# An antibody Fv against a Flavobacteriaceae cupin type-2 domain-containing protein

Target sequence: MYQINDTIKNQAFNKLQVSKLNDGPAETLLISLEKDATFPEHTAPRDAQIIVLEGEINFHINSEVYPIKTHQDFKFPKDIPHWVKAMENSKFLIIR

Starting Fv, with each chain numbered sequentially: VH: QVQLQESGPGLVKPSETLSLTCTVSGYSITDGYFWNWIRQPFGKGLEWMGYIDFDGVAMFNPSLKNRVTISRDTSKNQFSLKLSSVTAADTAVYYCARSEFSRFFDYWGQGTTVTVSS VL: DIQMTQSPSSLSASVGDRVTITCRASQDISDELNWYQQKPGKAPKLLIYYHDKLHSGVPSRFSGSGSGTDYTFTISSLQPEDIATYFCQQALYYPQTFGGGTKLEIK

Predicted structure:
Amino acid sequence: MYQINDTIKNQAFNKLQVSKLNDGPAETLLISLEKDATFPEHTAPRDAQIIVLEGEINFHINSEVYPIKTHQDFKFPKDIPHWVKAMENSKFLIIR
Amino acid sequence: QVQLQESGPGLVKPSETLSLTCTVSGYSITDGYFWNWIRQPFGKGLEWMGYIDFDGVAMFNPSLKNRVTISRDTSKNQFSLKLSSVTAADTAVYYCARSEFSRFFDYWGQGTTVTVSS
Amino acid sequence: DIQMTQSPSSLSASVGDRVTITCRASQDISDELNWYQQKPGKAPKLLIYYHDKLHSGVPSRFSGSGSGTDYTFTISSLQPEDIATYFCQQALYYPQTFGGGTKLEIK
């Protein structure tokens, strides 16, 4: 019935790792991004929110850079190209 | 072991739609990765055409001016390319390939030649 | 689109020679630069990713280096089986783009 999930705790750092934590009315993705690795440029199909669980990432959008640190969040619109670089081993959620 | 294999007609008439299918074995296309189409005109370089990802989200090369559609049939573990309004310039070898997001293409099909001719 | 300028377009070298191929991106691609080998009639094969990482099973005579906009691919001692066309590819920005290729022949 109700279950505790350890995916966030257990997802390893290996370049870029992605898991889907929730696929209901909203989608939640878990990203593990190794230091200096990138999540190359792409768009989201819906408006999205990043929440950084650990580490620090540089979020690149419209030729601007937004450093997002542990326990910070950032919202961005659908259909706008963006990419991410990890400044240290980082885990973050994308909610959309 | 992951394998990709292209299939489809080798000859297409001008103004018609080119249609190709990539059959994937050894990995479910819904479990991860991006599933790409890349072409190579004879004697020329490689051109990325687009992908469909493990969630069914597609992205296309803008240079193809909305002529490209990429879709999938998850029950057959296949993804497909349609290229509309073809001309002789679309004559090429067409490859399907797997990538970890956009990073690099690690598995490729053998390629299939499509000729656009009357 | 990011233009990838690859040079030379062709070269001939002897077995045992050191071979160097260069690739320049029209803007910084943050080390997201890959190298592929393509033998006649075959699909490209990934050799190097993220500018200097050797893909599994690739011989150590192949290497990559560079940063920013300028990247280099090297074969330390050319072997007969290395006859192929080599392509660079940037992987940071959409659309992903390839260099024009370098056709390598043995003298």

All structures and binding outcomes here are computed predictions, and none is measured in an assay.

## Contacts with the target's strands

The first mutant is heavy F101G, in CDR-H3, where the phenylalanine rests against target L16, V18 and F39. Predicted binding deteriorates versus the parent sequence, which is kept. The mutant has no reliable pose, probably because glycine leaves this hydrophobic patch uncovered.

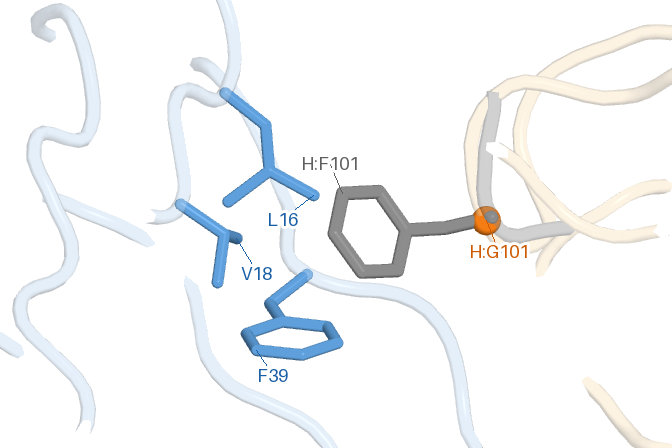
Heavy F101G overlaid on the parent pose near target L16, V18 and F39, with the old side chain gray, the new residue orange and the target blue. The close-ups each come from a single predicted structure, whose polar contacts are dashed; the discussion ignores those that don't recur across predictions.

Light S30R replaces a CDR-L1 serine that hydrogen-bonds to target K85. Taken on its own, the substitution appears to disfavor predicted binding and is dropped. Its pose is uncertain, but a long, positive arginine is plausibly a poor neighbor for a lysine.

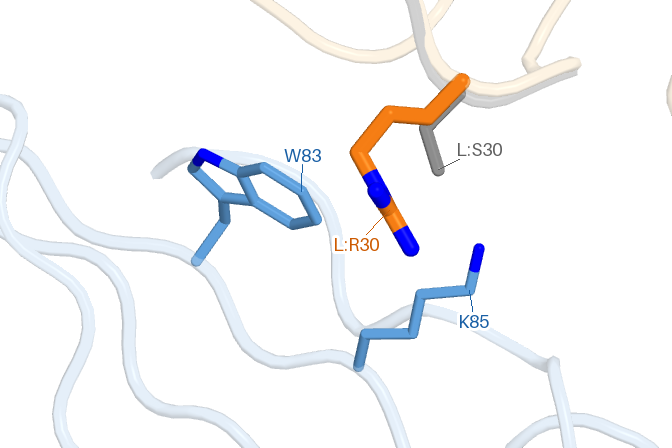
Light S30R overlaid on the parent pose near target W83 and K85.

Next come heavy D55N and heavy E100L together. In CDR-H2, D55 forms salt bridges with target K20 and R96, close to the like-charged target E27, while E100 in CDR-H3 only grazes target L16 and Q17. The pair leaves the modelled hold looser and is discarded. No dependable pose emerges. Neutral asparagine cannot form salt bridges, a likely cost, although E100L may contribute.

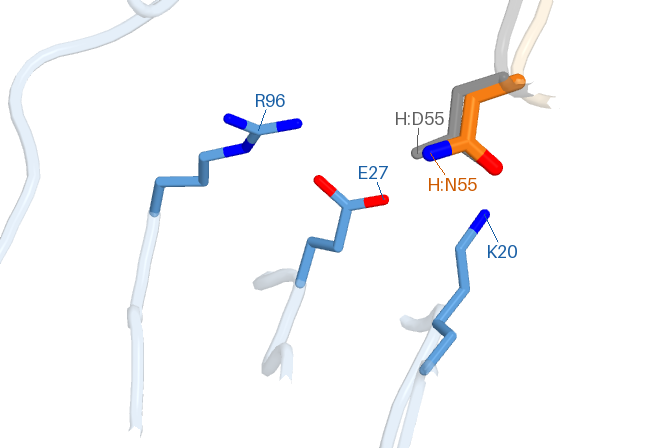
Heavy D55N overlaid on the parent pose near target K20, E27 and R96.

Light E32Y alters a CDR-L1 glutamate that hydrogen-bonds to target T38 and lies against it. Binding-wise, the mutant is predicted to be impaired, so E32 stays. The complex cannot be placed with confidence, and a rigid ring may fit poorly where a flexible polar side chain sits.

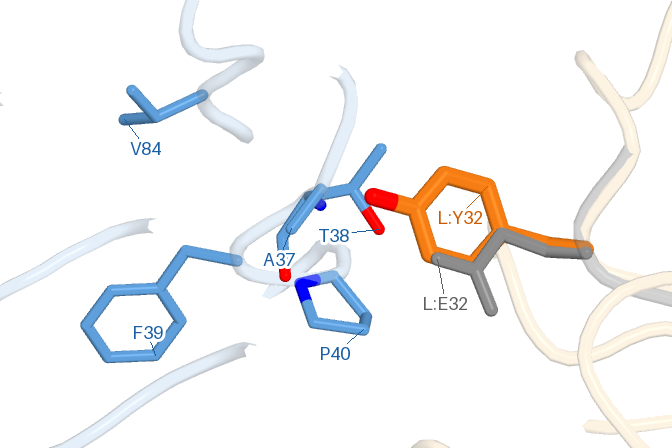
Light E32Y overlaid on the parent pose near target A37, T38, F39 and P40.

## Along target T38 to H42

Light Y94F removes a hydroxyl in CDR-L3, where the tyrosine contacts target E41 and H42 and its backbone hydrogen-bonds to E41. Computed binding holds steady, and the parent sequence is retained. Phenylalanine keeps both E41 interactions but loses H42, suggesting that the hydroxyl and the H42 contact add little.

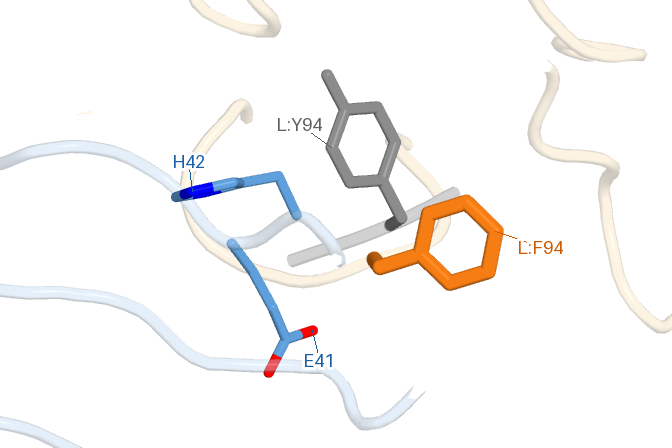
Light Y94F beside target E41 and H42.

Heavy S102A is paired with light A91V. In CDR-H3, S102 leans on target P40, which A91 in CDR-L3 just brushes. Together, the substitutions appear binding-neutral in the prediction, and neither is adopted. Both new residues skim P40, and A102 also skims E41. Elsewhere, light Y50 gains contact with target K15 while heavy F101 loses target L16. Modest changes seem tolerated around this proline.

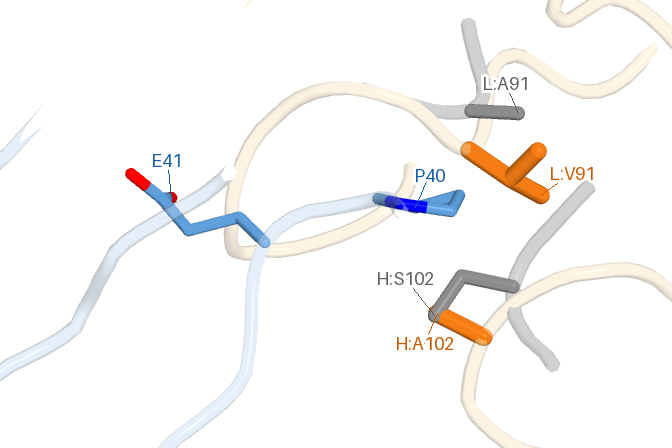
Heavy S102A and light A91V beside target P40 and E41.

The next mutant combines heavy A58I and heavy R103Q. A58 in CDR-H2 has no consistent target contact, whereas R103 in CDR-H3 hydrogen-bonds to the backbone of target T38 and packs against P40. The pair leaves the predicted hold tighter, and both substitutions enter the parent sequence. Neither new residue steadily touches the target, though light Y50 picks up target K15. The contacts do not clearly explain the gain, and neither substitution can be credited alone.

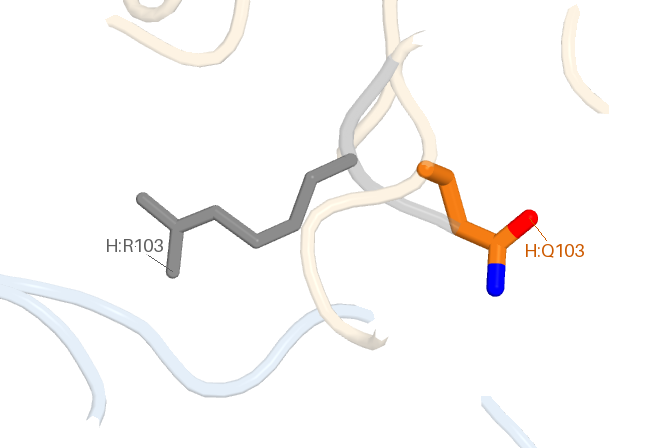
Heavy R103Q, with the earlier binder overlaid on the new pose and no target residue near enough to draw.

Light E32R reverses the charge of the glutamate that hydrogen-bonds to target T38. Binding-wise, this mutant is predicted to be severely impaired, and it is set aside. It yields no trustworthy pose. Arginine's extra length or positive charge may suit this site poorly.

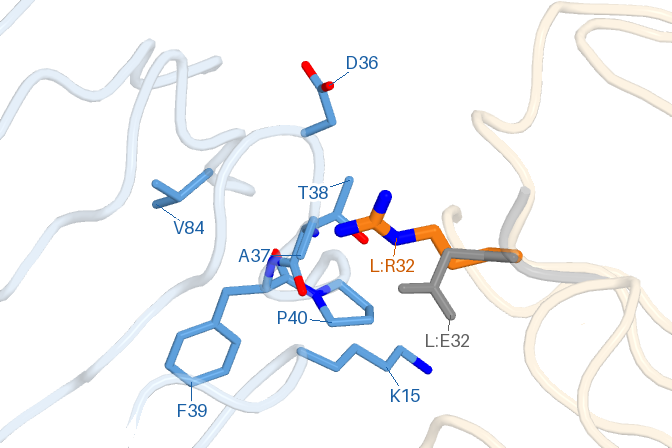
Light E32R overlaid on the parent pose near target K15, T38, F39 and P40.

Light A91L and light L92F enlarge adjacent CDR-L3 residues. A91 brushes target P40, while L92 nestles against target T38 and W83 and shares a backbone-to-backbone hydrogen bond with E41. Predicted binding deteriorates sharply, and the parent sequence stands. With no reliable pose, crowding that displaces the loop is a reasonable guess, and either substitution could be responsible.

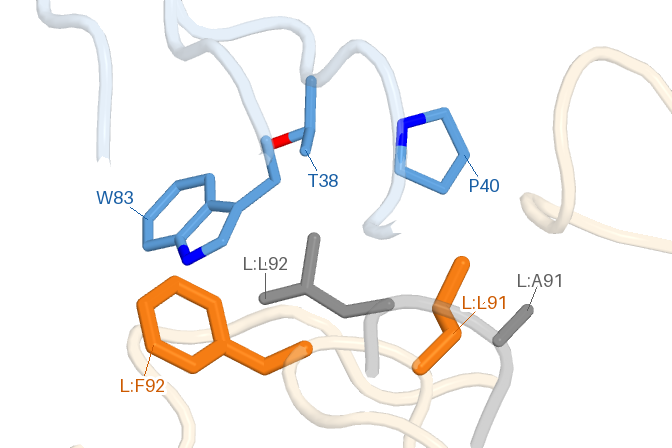
Light A91L and light L92F near target T38, P40 and W83.

## Light CDR-L2

Light K53T shortens a lysine that makes no steady contact with the target. Taken on its own, it appears to favor predicted binding, and it joins the parent sequence. The threonine hydrogen-bonds to target K15. A neutral hydroxyl can accept a hydrogen bond from lysine, and removing a positive charge near K15 may also help.

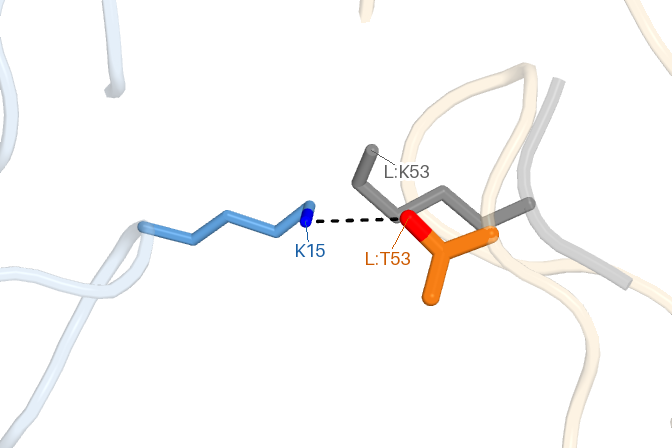
Light K53T beside target K15.

## The CDR3 loops and their neighbors

Heavy F101Y and light Y93W each swap one aromatic for another. In this parent, F101 covers target V18 and F39, and Y93 in CDR-L3 touches target W83. The pair leaves the computed hold about as it was and is not carried forward. Y101 keeps the same partners, W93 adds target E41 to W83, and light S30 regains its hydrogen bond to target K85. However, heavy D55 loses its salt bridge to target R96, and heavy M59 loses contact with target T43. These gains and losses may cancel.

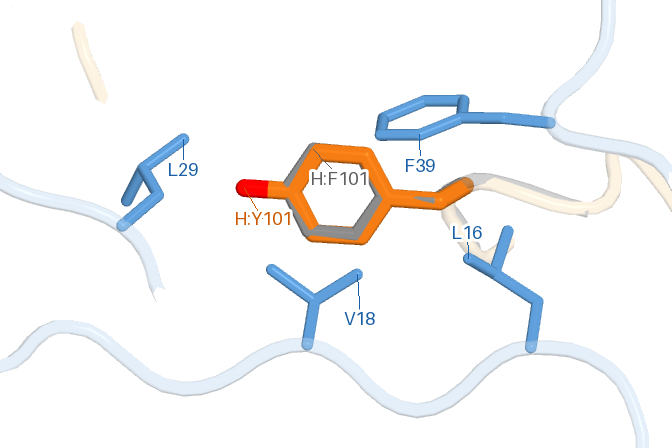
Heavy F101Y beside target L16, V18, L29 and F39.

Light E32Y returns, now with light Y94K. E32 hydrogen-bonds to target T38 and packs against T38 and P40, while Y94 holds target E41 through packing and a backbone hydrogen bond. Binding-wise, the mutant is predicted to be greatly impaired, so both substitutions are dropped. The pose is unresolved. E32Y is already unfavorable alone in the starting sequence, so the effect of offering E41 a lysine cannot be separated out.

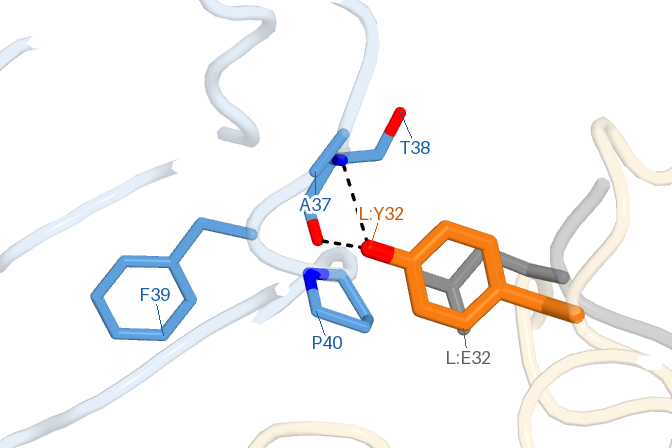
Light E32Y near target A37, T38, F39 and P40.

Heavy Y51R accompanies light L92F. Y51 in CDR-H2 only grazes target H42, whereas L92 engages target T38, W83 and E41. Modelled binding deteriorates steeply, leaving the parent sequence in place. There is no dependable pose. Both mutants containing F92 fare poorly, which suggests the ring is awkward here, but each carries another substitution.

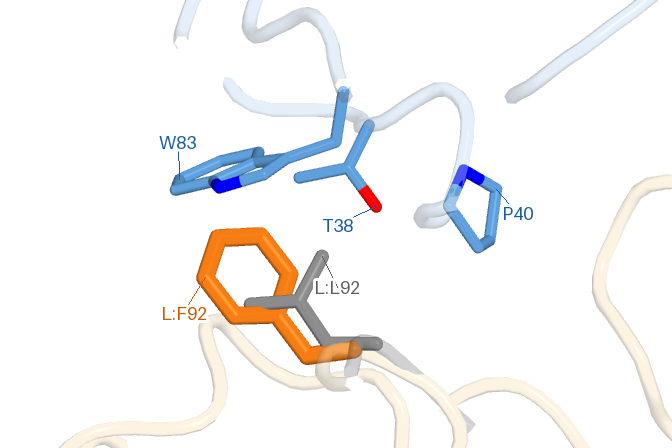
Light L92F overlaid on the parent pose near target T38, P40 and W83.

Heavy F101Y is next combined with light L92S, changing the ring on target V18 and F39 and the leucine on target T38 and W83. Together they appear to strongly disfavor predicted binding, and neither is kept. No convincing pose forms. Since Y101 is tolerated alongside W93, suspicion falls on the small, polar serine, which probably cannot replace leucine's packing.

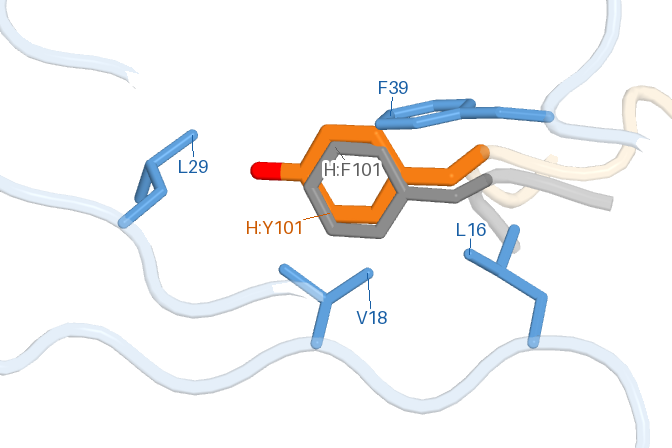
Heavy F101Y near target L16, V18, L29 and F39.

Light E32R is tried again, in the parent that now carries light T53, where the glutamate hydrogen-bonds to target T38 and touches T38 and P40. It leaves the predicted hold looser, so E32 remains. This time there is a pose: arginine hydrogen-bonds to both the side chain and backbone of T38 and contacts P40, as heavy Q103 now does too. These contacts do not explain the decline, which may reflect charge or size. Extra hydrogen bonds alone do not guarantee an improvement.

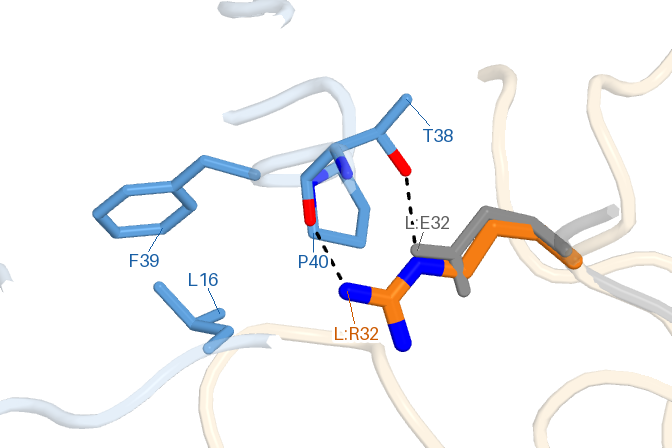
Light E32R beside target L16, T38, F39 and P40.

## Heavy CDR-H1

Heavy G32L adds a side chain where glycine has no consistent target contact. Binding-wise, the mutant is predicted to be greatly improved, and it becomes the parent sequence. Leucine packs against target S19 and K20. It probably fills unused space, since even a charged lysine offers a hydrocarbon stem for nonpolar packing.

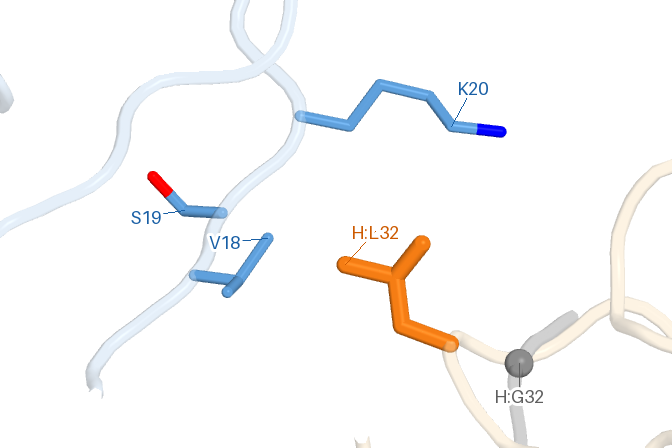
Heavy G32L beside target V18, S19 and K20.

## The interface as a whole

The best design carries heavy G32L, A58I and R103Q with light K53T. It is predicted to bind far better than the starting Fv, with a confidently modelled interface.

Final sequence: VH: QVQLQESGPGLVKPSETLSLTCTVSGYSITDLYFWNWIRQPFGKGLEWMGYIDFDGVIMFNPSLKNRVTISRDTSKNQFSLKLSSVTAADTAVYYCARSEFSQFFDYWGQGTTVTVSS VL: DIQMTQSPSSLSASVGDRVTITCRASQDISDELNWYQQKPGKAPKLLIYYHDTLHSGVPSRFSGSGSGTDYTFTISSLQPEDIATYFCQQALYYPQTFGGGTKLEIK

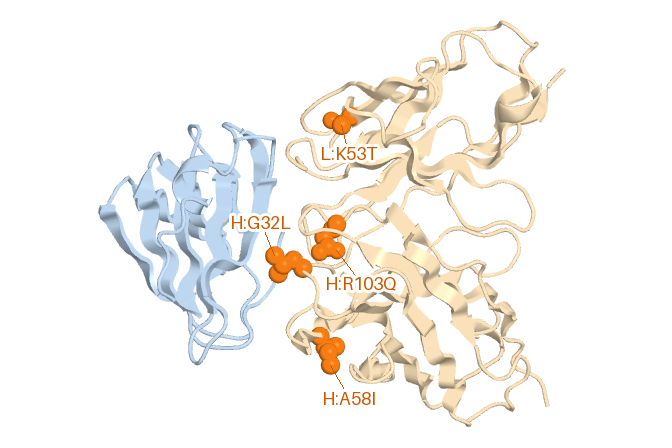
The final complex, with the target pale blue, the binder pale orange and side chains that differ from the start as orange spheres.

On the heavy chain, the predictions favor an aromatic at 101 over target L16, V18 and F39, and leucine at 32 against target S19 and K20. They support keeping the acidic D55 for target K20 and R96. Heavy V57 and M59 add nonpolar contacts with target P45 and T43, though neither is varied.

On the light chain, they favor small hydroxyl side chains facing the target's lysines: S30 for K85 and T53 for K15, where light Y50 also packs. Glutamate is preferred at light 32 for target T38. In CDR-L3, leucine at 92 and aromatics at 93 and 94 cover target T38, W83 and E41, with backbone hydrogen bonds securing E41.

The predictions argue against glycine at heavy 101, positive charges facing target K15 or K85, and tyrosine or arginine at light 32. Less certainly, because the evidence comes from paired substitutions, they discourage neutralizing heavy D55 or making light L92 either aromatic or small and polar.